The target was a YCII-related domain-containing protein from Bacillota, possibly a single domain of it.

Target sequence: MEFIYTLKLREELRQSSNWPQADDEAVDAHFEKLKAMLANGKLILAGRTPTMDEDTFGIVIFKADSLEEATRIMKEDPAVMQGTMSARVYPFRTALLRGGKRAKGIVFCESIGLW

Starting minibinder sequence: SREARRVREALRRTLDAGFENEPEPDYTAFLFFRHVRKLLYRPDLTPEERAEVEAMIAEGERQAERVAAAR

A model of the two together, with the target as the first chain:
């Protein structure tokens, strides 16, 4: 079964790039969790909008056996546990996805770290 | 560490490309300063590494000023 959780940064973190260390560490750990999920075949897609306006958001599309398990996975996300981001989880159906190679490792996104 | 080197290299590539040349210059600048400050606050920075990070901050500030002026 497939699920999505959406992520919203806490407001003050959008207003200044001078983040508390705990929030920086939580986002680093969040990214490590996503990479581990990708490596073990649970992650379908993760991404975010490249903005810091009030509408910015991230998404995590993944496999789980139940909504209860999916909710636990979302709540255990380091960025959610720290309160760096708030999240909501929903059942999901991937209708279309571009064909591609099996994930081989981390592709560090371009100019800057993702999160 | 390896991760710190990788982040530092990504930040140099960002400066070389130029914030104004990114699809989202303000977002690029935001992420640049978030990550470069993280490097600056590392407790194990050598004097040489600190000088490099400080030079990157100064160049980033110049680029951010150009982006703001162009708005």
């Amino acid at each position: 079964m497939e699920f999505i959780y959406t992520l919203k940064l806490r407001e003050e973190l959008r207003q200044s790039s001078n983040w508390p260390q705990a929030d920086d560490e939580a986002v680093d750990a969040h990214f490590e969790k996503l990479k581990a999920m990708l490596a073990n075949g649970k992650l379908i897609l993760a991404g975010r909008t490249p903005t810091m306006d009030e509408d910015t958001f991230g998404i995590v599309i993944f496999k789980a056996d139940s909504l209860e398990e999916a909710t636990r996975i979302m709540k255990e996300d380091p960025a959610v546990m720290q309160g760096t981001m708030s999240a909501r989880v929903y059942p999901f159906r991937t209708a279309l996805l571009r064909g591609g190679k099996r994930a081989k490792g981390i592709v560090f996104c371009e100019s800057i770290g993702l999160w | 560490s390896r991760e710190a080197r990788r982040v530092r290299e990504a930040l140099r590539r960002t400066l070389d490309a130029g914030f104004e040349n990114e699809p989202e210059p303000d977002y690029t600048a935001f992420l640049f300063f978030r990550h470069v400050r993280k490097l600056l606050y590392r407790p194990d920075l050598t004097p040489e590494e600190r000088a490099e990070v400080e030079a990157m901050i100064a160049e980033g500030e110049r680029q951010a000023e150009r982006v703001a002026a162009a708005r």

The site combined the target's loop around Ser17 and Trp19, a helix carrying Asp24 and Asp28, the Pro50–Met52 loop and the C-terminal tail. The starting binder, the first reference, engaged it mainly through its second helix. All structures and effects on binding described here came from computation, not experiment.

The first design, H35V+R37L+K38R, was expected to be a weaker binder. No reliable pose emerged. Binder Arg37 had hydrogen-bonded to target Ser17, which a leucine side chain cannot do, though the other mutations may also have mattered.

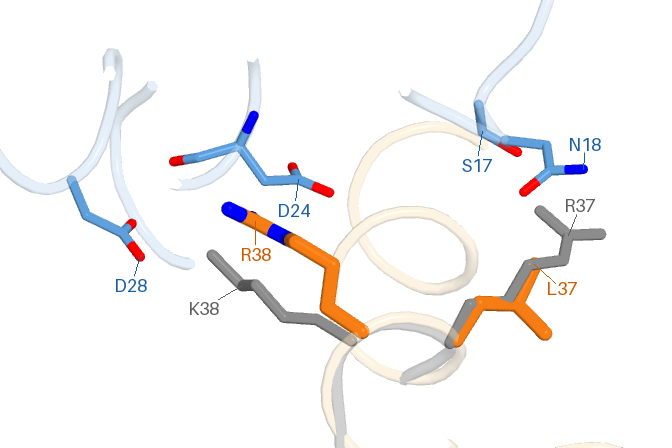
K38R and R37L, overlaid on the earlier pose near target Ser17, Asn18, Asp24 and Asp28, with old side chains gray, new ones orange and target residues blue. The close-ups each come from a single predicted structure, whose polar contacts are dashed; a bond that most other predictions lack is treated as absent in the text.

E24Y+Y41R was expected to be a stronger binder and became the reference. Binder Tyr41 had only grazed target Asn18, whereas arginine reached the target's Trp19 backbone, Gln21 and Asp24, plausibly benefiting from the salt bridge to that aspartate. Binder Tyr24 kept its contact with target Pro50 and added Ile106. The pose shifted, bringing the first helix against target Phe108.

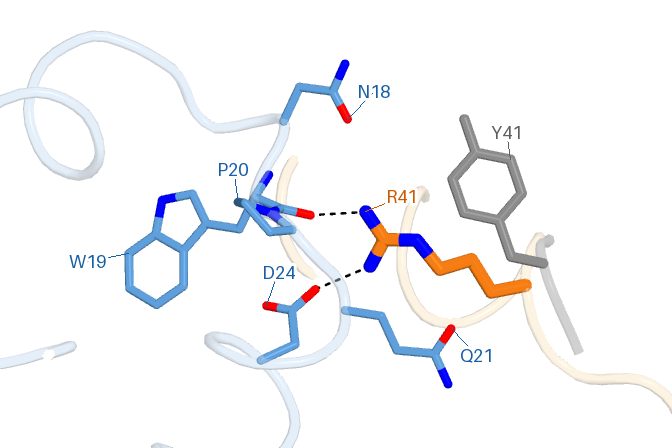
Y41R with target Asn18, Trp19, Gln21 and Asp24.

A much weaker binder was expected from A10F+Y27Q+F30A+L31V, for which no convincing pose was found. Binder Tyr27 had lain against target Arg48 and Pro50–Met52, and binder Phe30 against target Trp19 and Met52. Removing both rings probably cost considerable buried surface.

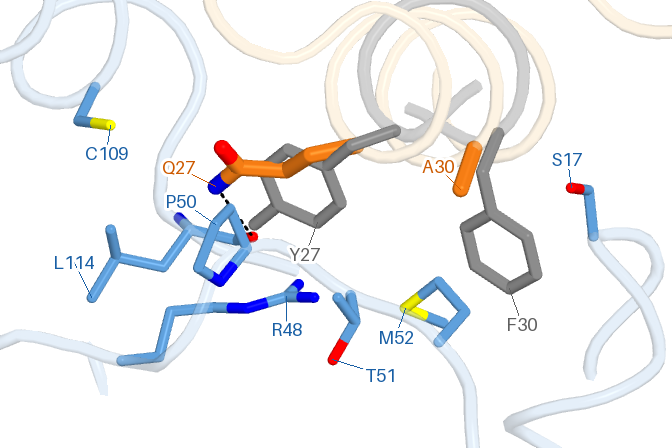
Y27Q and F30A with target Ser17, Arg48, Pro50 and Met52.

H35A+K38R was expected to bind about as well as the reference and was not kept. Binder Arg38 formed salt bridges with target Asp24 and Asp28, where lysine had bridged only Asp28. However, the pose shifted, and the binder's first helix and position 35 left target Phe108, perhaps offsetting the gain.

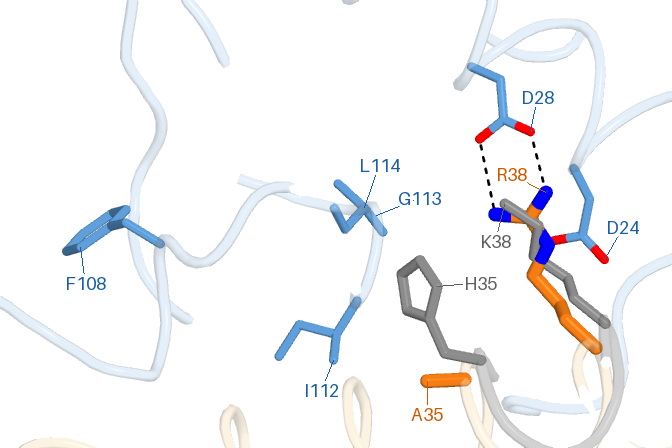
K38R and H35A with target Asp24, Asp28, Phe108 and Ile112.

With E22A+F30K, the expectation was a weaker binder. Binder Ala22 lost the glutamate's contacts with target Ile106 and Val107. Binder Lys30 retained target Met52 but not Ser16, Ser17 or Trp19, suggesting that a flexible chain filled this space less well than a ring.

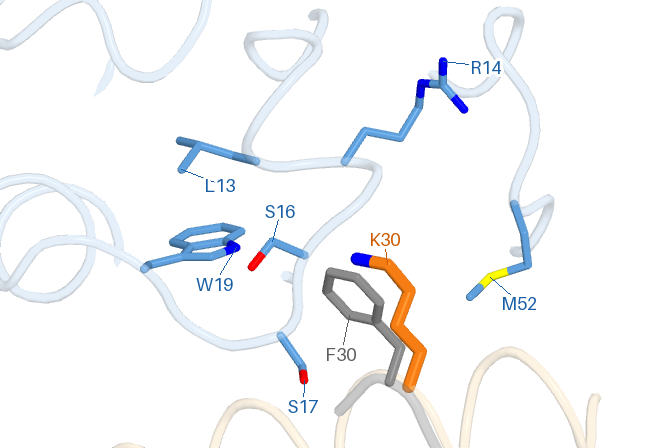
F30K with target Ser16, Ser17, Trp19 and Met52.

A10I+F30H+I57K gave an expected stronger binder, which took over as the reference. Binder His30 kept a ring against target Trp19 and Met52. In a shifted pose, binder Ile10 met target Leu114, binder Arg34 gained target Val27 and the Asp24 backbone, and binder Lys57 just reached target Asn18. No single mutation could be credited.

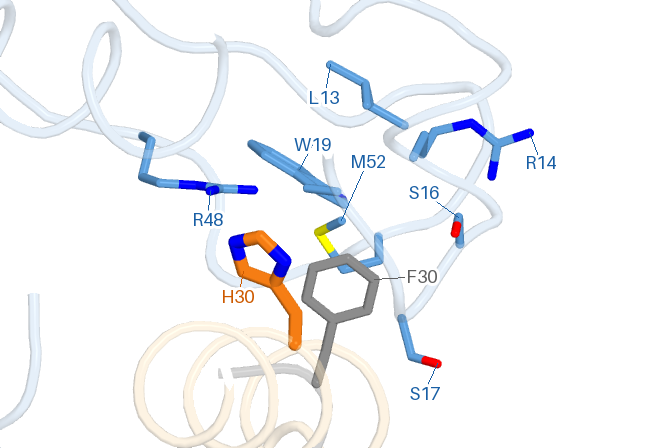
F30H with target Trp19, Arg48 and Met52.

D26E+L31Y+K38Y was expected to be a weaker binder. Binder Glu26 stayed on target Met52, and binder Tyr31 gained hydrogen bonds to the target's backbone at Leu114 and Trp115. But the pose moved, and binder Tyr38 could not replace lysine's salt bridge to target Asp28, a possible cost.

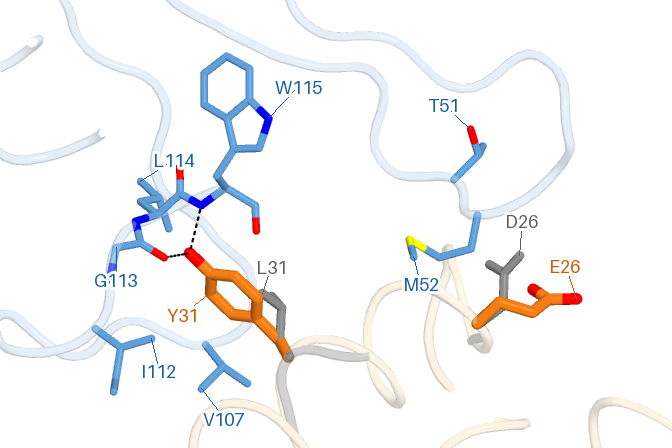
L31Y and D26E with target Met52, Leu114 and Trp115.

L31I+H35A+K38R+R62E was expected to be a stronger binder and was carried forward. Binder Ile31 exchanged target Ile112 for Phe108, Cys109, Leu114 and Trp115. Binder Ala35 met target Ile112, binder Arg38 traded target Asp28 for Leu114, and binder Glu62 made no lasting contact. Since H35A+K38R had earlier been neutral, hydrophobic packing by Ile31 was a plausible contributor, although the reference had changed meanwhile.

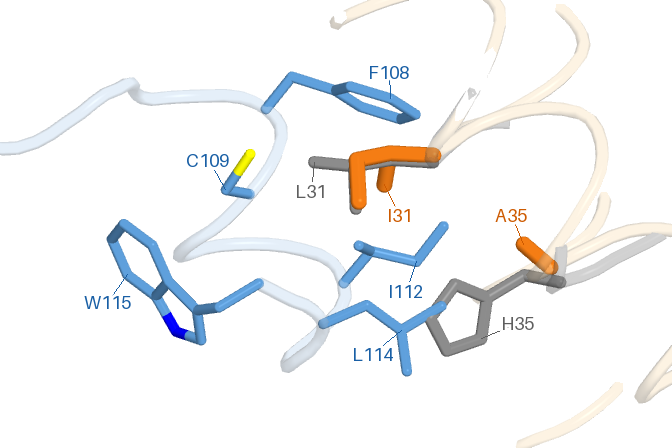
L31I and H35A with target Phe108, Cys109, Ile112, Leu114 and Trp115.

For L11M+R37Q, a much weaker binder was expected. Binder Arg37 had hydrogen-bonded to the target's Ser17 backbone and formed a salt bridge with its Asp24. Neutral glutamine reached the target's Trp19 backbone instead and lost the bridge, a likely penalty. The pose shifted, and position 11 of the binder left target Phe108.

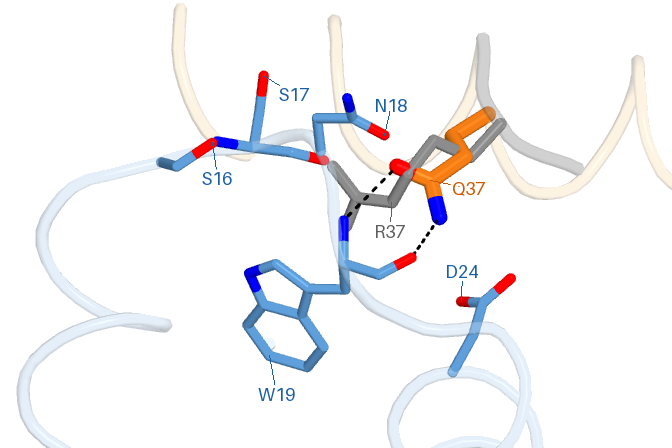
R37Q with target Ser17, Asn18, Trp19 and Asp24.

I10P+K57E was also expected to be a much weaker binder. Binder position 10 moved from target Phe108 and Ser111 to Ile112, and proline, lacking a backbone NH, may have disrupted the first helix. Binder Glu57 lost the hydrogen bond that lysine had by then formed with target Asn18.

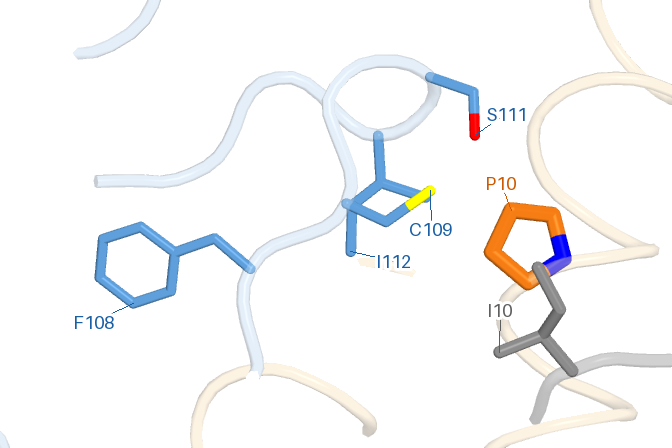
I10P with target Phe108, Ser111 and Ile112.

The design L11V+D26E+A35I+R37F was expected to be a weaker binder. Binder Ile35 added target Phe108 while binder Val11 lost it, and binder Glu26 surrendered aspartate's hydrogen bond to the target's Met52 backbone. Binder Phe37 rested on target Ser17 and Asn18 but offered Asp24 no charge, which probably hurt.

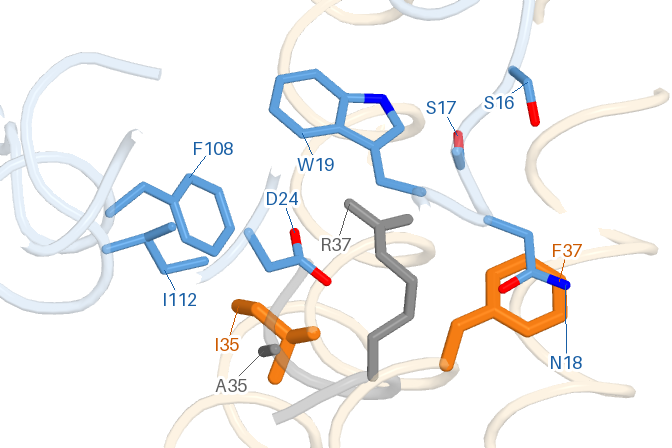
R37F and A35I with target Ser17, Asn18, Asp24, Phe108 and Ile112.

Y24E+T28F produced an expected weaker binder. Binder Glu24 kept target Pro50 but lost Ile106, which binder Phe28 picked up, and binder Asp26 lost its hydrogen bond to target Met52. Together with the earlier E24Y design, this suggested that tyrosine suited the nonpolar patch better than glutamate.

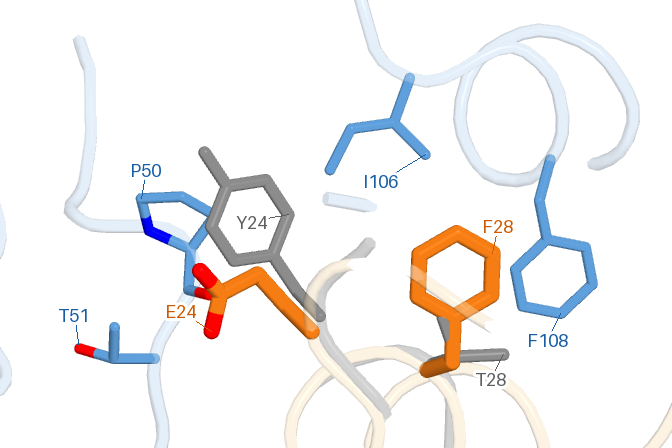
Y24E and T28F with target Pro50, Ile106 and Phe108.

D26H+R37A was expected to be a much weaker binder. Binder His26 no longer held target Thr51 or Met52, and binder Ala37 was too short to do more than brush target Ser17 and Asn18. Polar anchors thus disappeared at both positions, a likely explanation.

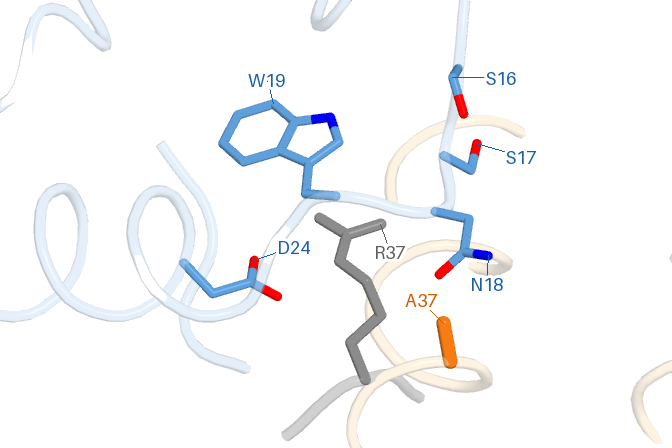
R37A with target Ser17, Asn18, Trp19 and Asp24.

From A17I+E22S+A70R, a weaker binder was expected. None of these binder positions touched the target steadily before or after. Some contacts elsewhere faded, including binder Tyr24 with target Ile106, but the cause was unclear.

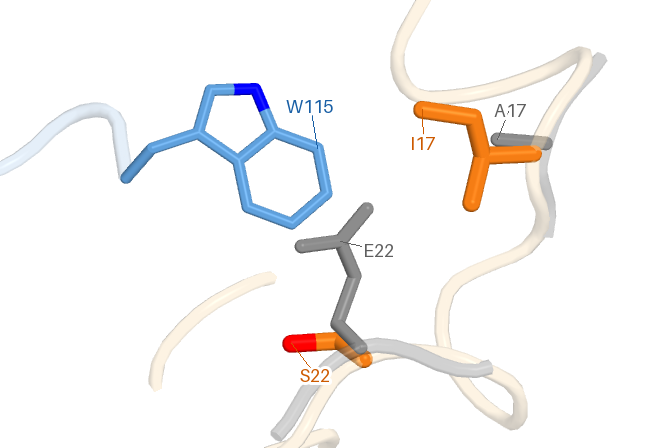
A17I and E22S with target Trp115.

Y24F+F33W+R38E was expected to be a much weaker binder, and it yielded no dependable pose. Binder Tyr24 had contacted target Pro50 and Ile106, binder Phe33 target Ser17, and binder Arg38 target Leu114. Glutamate at 38 may have been repelled by the target's nearby aspartates, or tryptophan may have crowded the Ser17 loop.

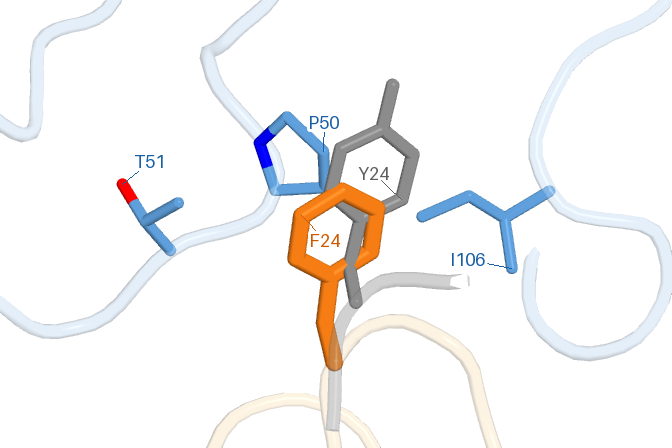
Y24F with target Pro50, Thr51 and Ile106.

I10R+V36A was expected to be a stronger binder and replaced the reference. Neither new residue contacted the target steadily, and the first helix let go of target Phe108. Meanwhile, binder His30 gained hydrogen bonds to target Arg48 and the Trp115 backbone, and binder Arg34 settled against target Trp19. The benefit therefore seemed indirect.

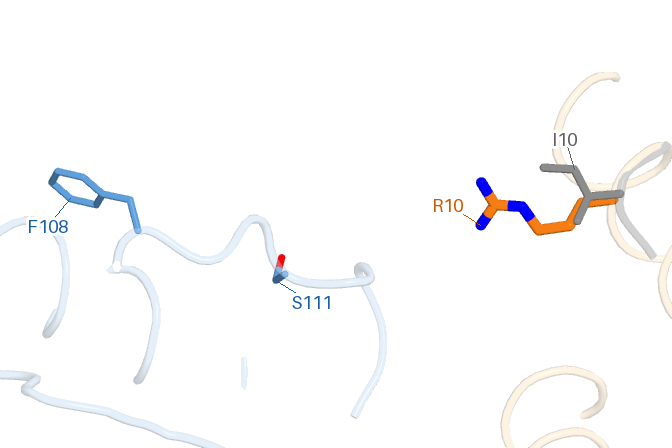
I10R with target Phe108 and Ser111.

With Y27M+R37Y, a weaker binder was expected. Binder Met27 kept target Arg48 and Pro50 and swapped Thr51 for Met52. Binder Tyr37 lost arginine's links to the target's Ser17 backbone and Asp24, and the shifted pose broke binder His30's hydrogen bonds to target Arg48 and Trp115. These polar losses probably contributed.

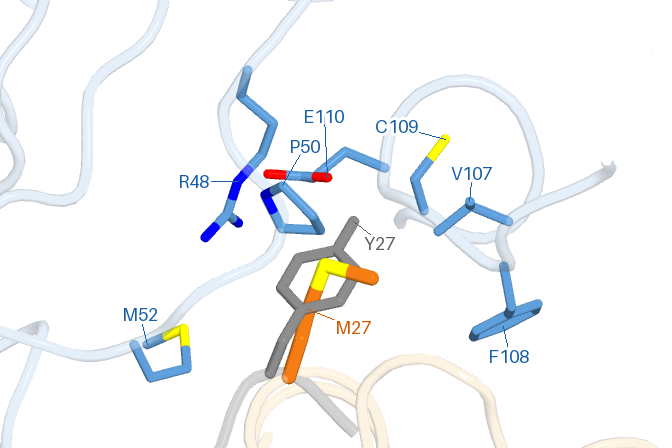
Y27M with target Arg48, Pro50 and Met52.

The best design overall combined A10R+E24Y+F30H+L31I+H35A+V36A+K38R+Y41R+I57K+R62E. It had a confidently modelled interface and was expected to be a much stronger binder than the starting design.

Final sequence: SREARRVRERLRRTLDAGFENEPYPDYTAHIFFRAARRLLRRPDLTPEERAEVEAMKAEGEEQAERVAAAR

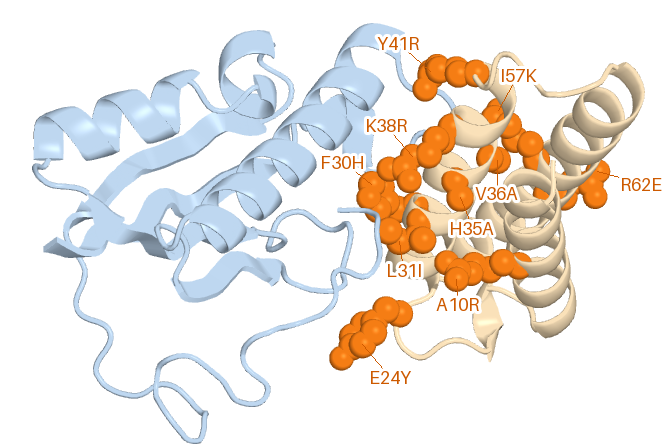
The final complex, with the target pale blue, the binder pale orange and side chains differing from the start as orange spheres.

The predictions favored a second helix that presented positive charge to the target's acidic helix. Binder Arg34, Arg37, Arg38 and Arg41 together engaged target Asp24 and Asp28, and every design that replaced Arg37 was expected to be weaker, although each also carried other mutations. Rings were favored beside the charges: binder Tyr24 and Tyr27 on target Pro50, and binder His30 between target Trp19 and Met52, where it could also form hydrogen bonds. Binder Ile31 supplied aliphatic packing on target Leu114, binder Asp26 lay against target Met52, and binder Phe33, Lys57 and Glu61 met the target's Ser17–Asn18 loop.

With the same caution about combined mutations, the predictions argued against uncharged residues at binder position 37, glutamate or tyrosine at 38, loss of the rings at 27 and 30, replacement of Asp26, and proline in the first helix.